Engineer: The target is thiocyanate methyltransferase from Mesangiospermae: MAEEQQKTGQSNGENIIPPEEVAKFLPETVEEGGWEKCWEDGITPWDQGRATPLVVHLVDSSSLPLGRALVPGCGGGHDVVAMASPERFVVGLDISESALAKAAETYGSSPKAKYFTFVKEDFFTWRPNELFDLIFDYVVFCAIEPEMRPAWAKSMYELLKPDGELITLMYPITDHDGGPPYKVAVSTYEDVLVPVGFKAVSIEENPYSIATRQREAWEVEEDHLIQEISLTLR

The starting binder is this nanobody, numbered sequentially along its chain: EVQLVESGGGLVQAGGSLRLFCAASGFTFSDYWMAWLRQAPGKRREWVALISPQGNTAYADSVKDRFTISRDNAKNTVSLQMNSLKPEDTAIYFCARLEGWFIDLWGQGTQVTVSS

The two are predicted to dock like this:
Amino acid sequence: MAEEQQKTGQSNGENIIPPEEVAKFLPETVEEGGWEKCWEDGITPWDQGRATPLVVHLVDSSSLPLGRALVPGCGGGHDVVAMASPERFVVGLDISESALAKAAETYGSSPKAKYFTFVKEDFFTWRPNELFDLIFDYVVFCAIEPEMRPAWAKSMYELLKPDGELITLMYPITDHDGGPPYKVAVSTYEDVLVPVGFKAVSIEENPYSIATRQREAWEVEEDHLIQEISLTLR
Amino acid sequence: EVQLVESGGGLVQAGGSLRLFCAASGFTFSDYWMAWLRQAPGKRREWVALISPQGNTAYADSVKDRFTISRDNAKNTVSLQMNSLKPEDTAIYFCARLEGWFIDLWGQGTQVTVSS
């Protein structure tokens, strides 16, 4: 499962290239073994080299649950390390060996190194002995085939402690066709999460999305956003 | 003001070469993935080339080995060297900035016309 680090941001209506057109460089690579090849070749436009701004905000405001945390599809490891602390041990999970090698290269000398670890495993089948207090999920759901969404929800449920929380930054909330990334909505997540036993605790717009301004005077009147909505569930 | 401005388009005979330029302003250019896209008359806009902040590149199959994307982070420019041009390369070429999987900024484009 590919890791994706996404700048929180807004996109304007001037983006006339649908996400599936951007991903045309990726589909052949994905189909051939796919996300690992992207990481191996350094063609990872989703990886912005830093932690998700919402994650940084949640850490800085002490709003994340303590205990054991999981970041599935952790890629370059930025969110893992941002979340790690003496009170929160974070496991970064990715199927891509090249992604995890990059994460280890970047963060192997971090003073936080005893508070996180990177694990190469398949999110859909991996079942460790210890369950998690928190799972933070971002851009995994939109990167898997829609048929896999129920299995994704099952894994989320089975990996969390009974009182654990899933925080997912839902993305991309758009009306485009095709993928990856595939379009999502709040209902898209709830349709698979509620049946396995989750209940929404909060649904909030991500205030750290980036707005894009129009480049032409006649187009300046409208800005469009690629929305990200935080969904916290227990 | 955040913008991208393309230049360097023109009319060229098949087999010829052109170099396109894109000047970026108003943002930290060196942090962003940049791309070239093109749109032929009556067709959807399509991917041409992609370049990471560190200089890793990818190309559409139709232009691989003929086109080269490059960037100069000191001058805030991205370039597209187009060699062995064919009539089917005729299009408006757009420079674009990526935010994750999406293009969140693109310019007005520059016309490239390849005559047979």

Analyst: All structures and binding changes here are computed predictions, not measurements.

Engineer: What does T57I+Y59R+E99Q+L105I do to the binder?

Analyst: Predicted binding is improved, and this becomes the working design. In CDR2, position 57 still brushes target I43, while 59 loses its light touch on target F25. In CDR3, Q99 sheds a negative charge and stays near target Q48, and 105 moves from target R213 and R215 toward Q6 as the pose shifts. These faint contacts don't explain the gain.

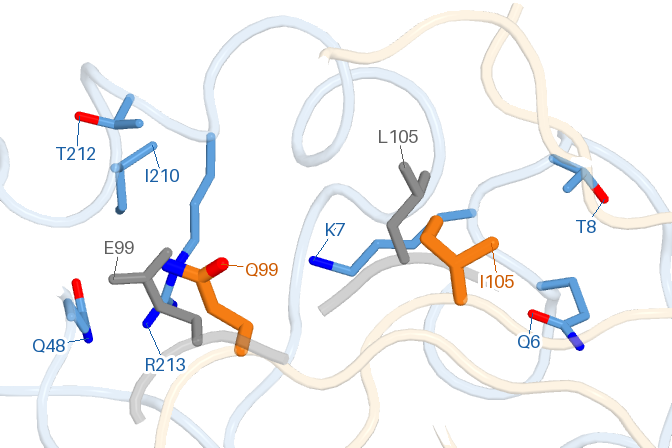
E99Q+L105I near target Q6, Q48 and I210, with old side chains gray, new ones orange and target residues blue. The close-ups each come from a single predicted structure, whose polar contacts are dashed; the text counts only contacts that most of the models share.

Engineer: What about W33F+S52L+D104E+I105Q?

Analyst: It is a far poorer predicted binder. In CDR1, W33 lies against target I43, T44 and P45, whereas the smaller phenylalanine only grazes target G42. The nanobody adopts a different pose, with L52 skimming target D41 to I43, E104 making a backbone hydrogen bond to target S11, and Q105 meeting target Q10. Losing the broad tryptophan ring may outweigh those additions.

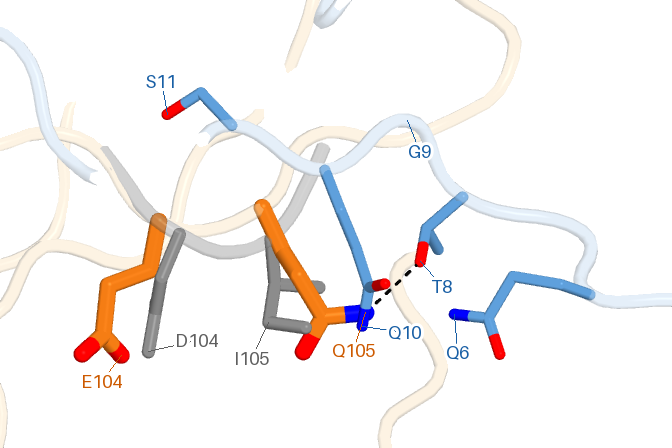
D104E+I105Q near target Q6, Q10 and S11, with the old binder overlaid on the new pose.

Engineer: And L50T+R97Q+W101L+D104S?

Analyst: Predicted binding is sharply reduced, and no reliable pose emerges. In the working design, CDR3's W101 nestles among target L26, W35, W46, V139, Y171, P180 and P181, while the other mutated residues touch little or nothing. Leucine probably underfills that aromatic, nonpolar pocket, though its effect isn't isolated.

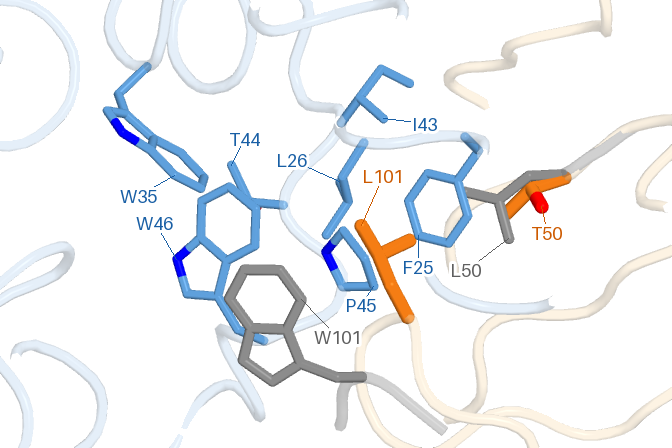
W101L+L50T overlaid on the earlier pose, near target F25, W35 and W46.

Engineer: How does Q99E+I105L fare?

Analyst: It is predicted to bind more weakly. Both positions return to their starting residues: 99 trades a light touch on target Q48 for packing against I210, and 105 drifts from target Q6 to N15. The contacts offer no clear cause, but the reversal suggests that Q99, I105 or both contribute to the earlier gain.

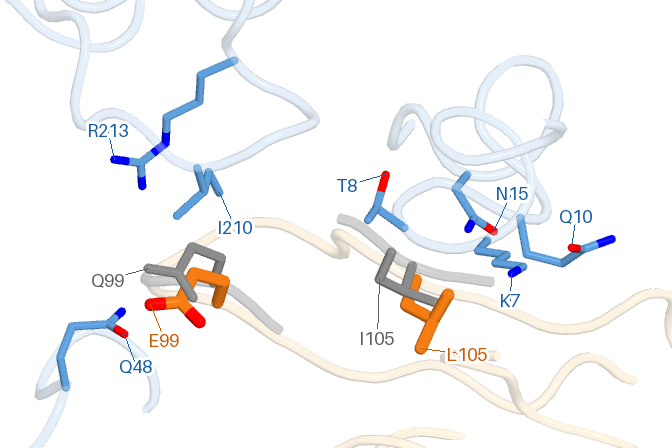
Q99E+I105L near target N15, Q48 and I210.

Engineer: What happens with N56R+Q99E+W101F+I103A?

Analyst: This is expected to be a much weaker binder. F101 keeps target W46, Y171 and P181 and adds V22, but loses L26, W35, V139 and P180. In CDR2, R56 gains a hydrogen bond to the target D41 backbone, while E99 meets target I210 and A103 makes only glancing contact. Poorer pocket filling is a plausible cause, although Q99E may share the blame.

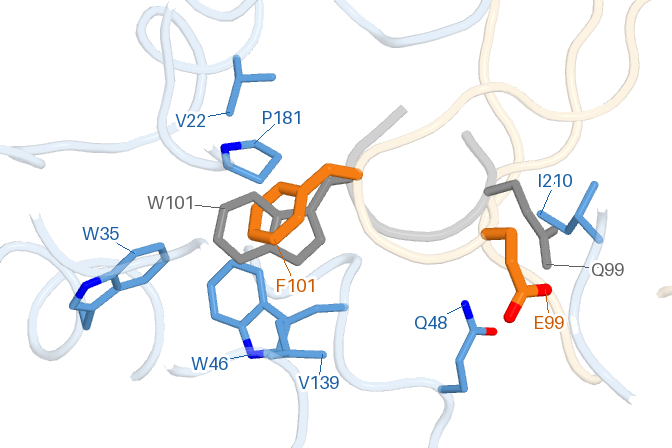
W101F+Q99E near target W35, W46, P181 and I210.

Engineer: And R97S+L98A, at the start of CDR3?

Analyst: The pair is predicted to destabilize the complex greatly. Position 97 has no lasting target contact before or after, and 98 loses only a brush with target P45. So little changes directly that the original residues may instead support the loop's shape.

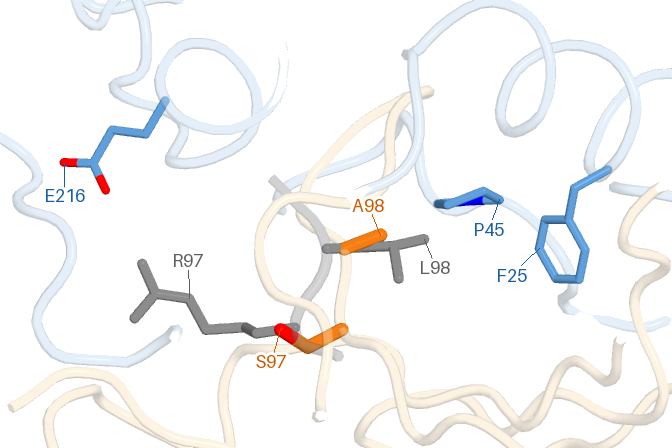
L98A+R97S with target F25, P45 and E216.

Engineer: What does L50F+G100V give?

Analyst: A much poorer predicted binder, despite added contact. In CDR2, F50 presses on target F25 and I43, where leucine only grazed I43. In CDR3, V100 settles against target W46, Q48 and Y171, where glycine made little contact. The contacts don't account for the loss; the rigid ring or the beta-branched valine may fit awkwardly.

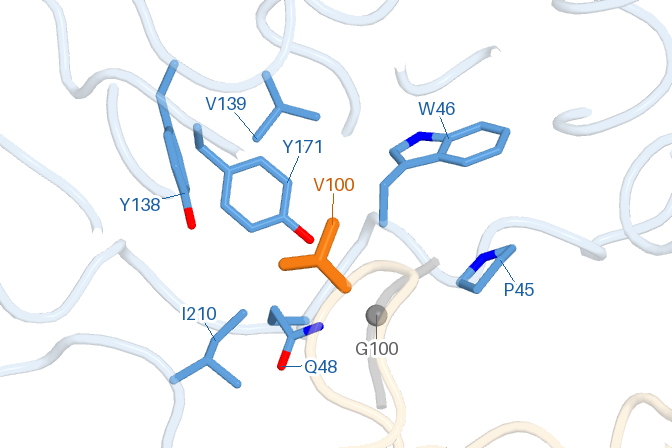
G100V near target W46, Q48 and Y171.

Engineer: How about N56S+A58T+W101F+D104G?

Analyst: Predicted binding falls steeply, and the nanobody can't be placed with confidence. The mutations alter N56, which rests on target G42, and A58, which rests on target I43. They also shrink W101 and remove the D104 side chain, so the cause can't be narrowed to one.

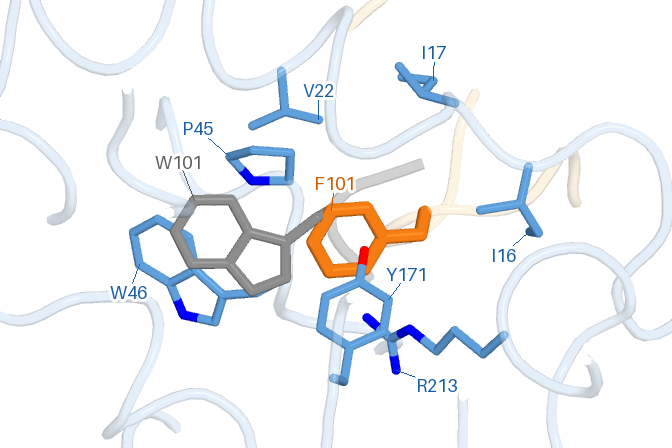
W101F near target V22, W46 and Y171.

Engineer: And G100M+I103P?

Analyst: This variant is predicted to bind more tightly and becomes the working design. Where glycine only skimmed the surface, M100 packs against target W46, Q48, Y138 and Y171. P103 reaches target I17, whereas I103 had no stable partner. Flexible, unbranched methionine may suit this aromatic patch better than valine, and proline may stiffen CDR3, but neither can be credited alone.

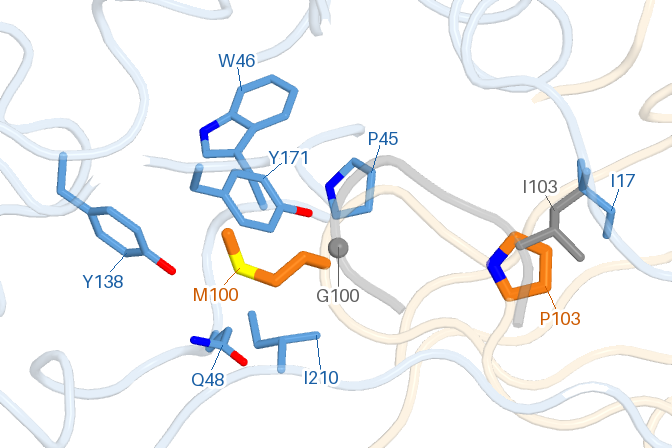
G100M+I103P near target I17, W46, Y138 and Y171.

Engineer: What comes of S52Y+P103Q+D104N+I105D?

Analyst: It is expected to bind far more weakly, with no dependable pose. The proline that sat on target I17 is gone, the neighboring negative charge moves along the loop, and a bulky tyrosine replaces the serine beside target G42. Any of these could disturb the fit.

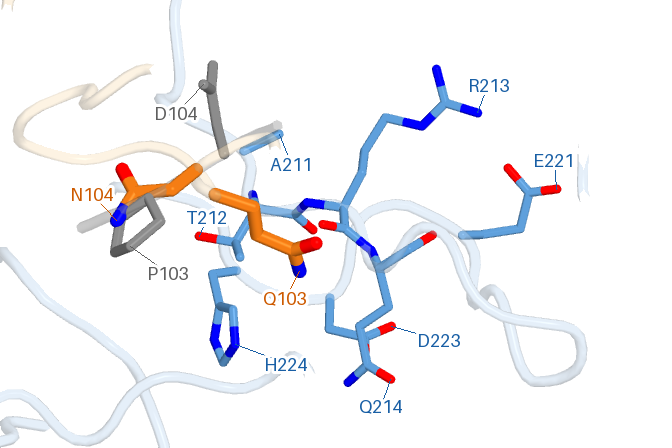
P103Q+D104N overlaid on the earlier pose, near target T212 and R213.

Engineer: What about W33L+L50Y+I57L+L98F?

Analyst: Predicted binding is greatly reduced. L33 holds target P45 but gives up I43 and T44, and binder N56 comes away from target G42. Position 50 switches from target F25 to I43, 57 loses its faint contact, and F98 gains target F25 and P45. Again, new packing elsewhere seems unable to replace W33.

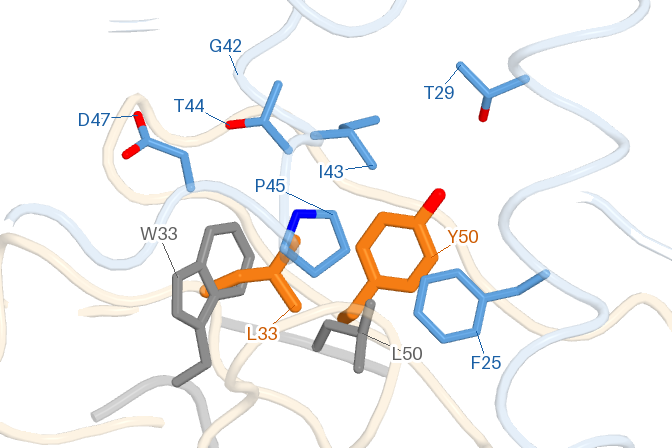
W33L+L50Y near target F25, I43, T44 and P45.

Engineer: And N56D+D104G?

Analyst: It is a far poorer predicted binder, and its pose is uncertain. N56 lay against target G42, so aspartate there might be repelled by the adjacent target D41. D104 only brushed target T212, but glycine could loosen CDR3.

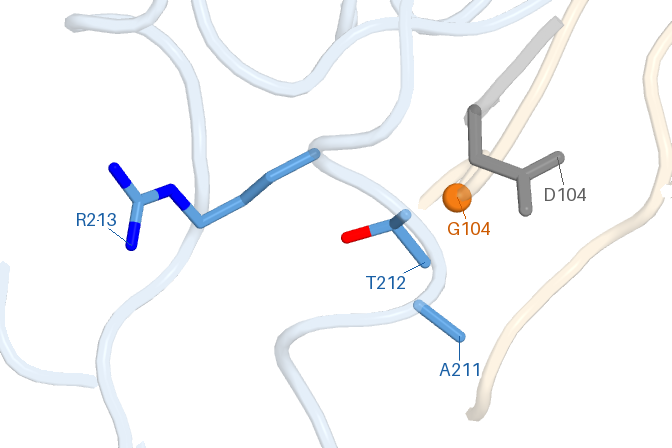
D104G near target A211, T212 and R213.

Engineer: How does L50R+A58T+F102M+D104T do?

Analyst: It is predicted to destabilize the complex severely, leaving no trustworthy pose. In the working design, L50 and A58 cover target F25, and CDR3's F102 fits among target P19, Y171, P172 and P181. Putting a charge on the first nonpolar patch and removing a ring from the second could both be costly.

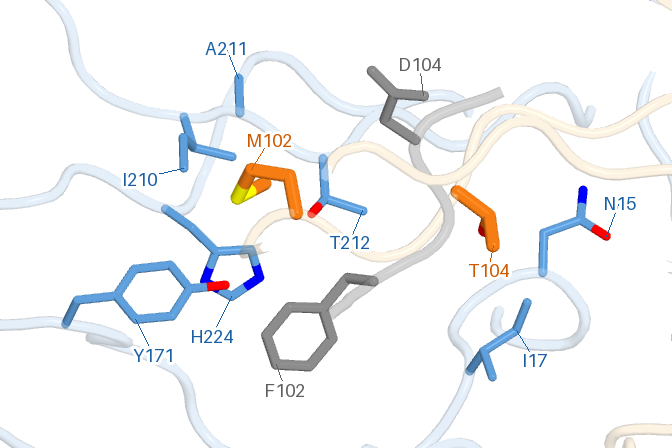
F102M+D104T overlaid on the earlier pose, near target Y171, I210 and T212.

Engineer: And L50W+I57L+A58Y+I105P?

Analyst: Much weaker binding is predicted, without a credible placement. L50 and A58 already sit against target F25, with A58 also on target I43, so large rings may crowd that surface. I57 and I105 had little or no contact, though proline at 105 could distort the base of CDR3.

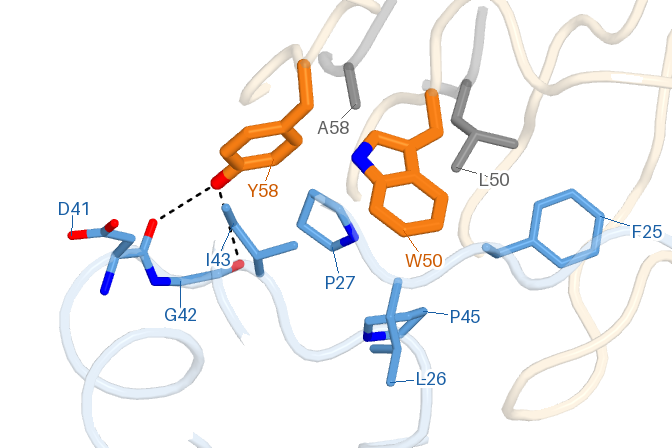
L50W+A58Y near target F25, G42 and I43.

Engineer: Which design is best overall?

Analyst: The one carrying T57I+Y59R+E99Q+G100M+I103P+L105I. It is a far better predicted binder than the start, with moderate confidence in its modelled interface: EVQLVESGGGLVQAGGSLRLFCAASGFTFSDYWMAWLRQAPGKRREWVALISPQGNIARADSVKDRFTISRDNAKNTVSLQMNSLKPEDTAIYFCARLQMWFPDIWGQGTQVTVSS

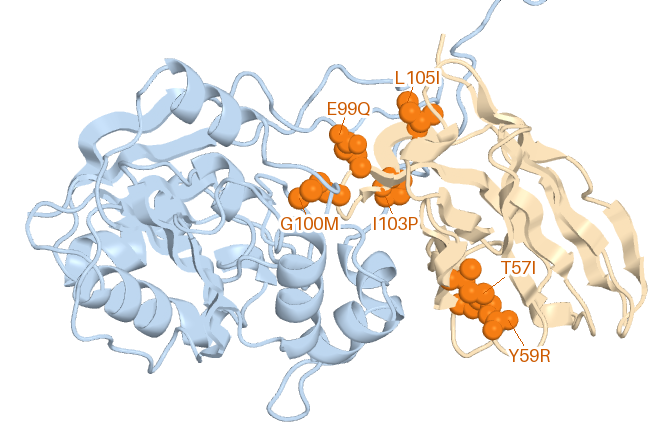
The whole final complex, with the target pale blue, the binder pale orange and side chains that differ from the start as orange spheres.

Engineer: What does this target want from a binder?

Analyst: The predictions favor a nonpolar CDR3 tip: flexible M100 against target W46, Y138 and Y171, large aromatic W101 in the pocket around target W35 and W46, F102 by target P172 and P181, and compact P103 on target I17. Flanking it, Q99 with I105 is preferred to the starting pair.

They also favor broad W33 across target I43 to P45, neutral N56 at target G42, and modestly sized L50 and A58 on target F25. The unmutated framework adds W47 on target V22 and F25, R45 on target I17, and a salt bridge from R44 to target E20.

They disfavor variants that shrink W33 or W101, put bulk or charge at binder 50, or replace R97, L98 or D104, even though those last three hardly touch the target. Because the mutations come in groups, each single-position preference remains an inference.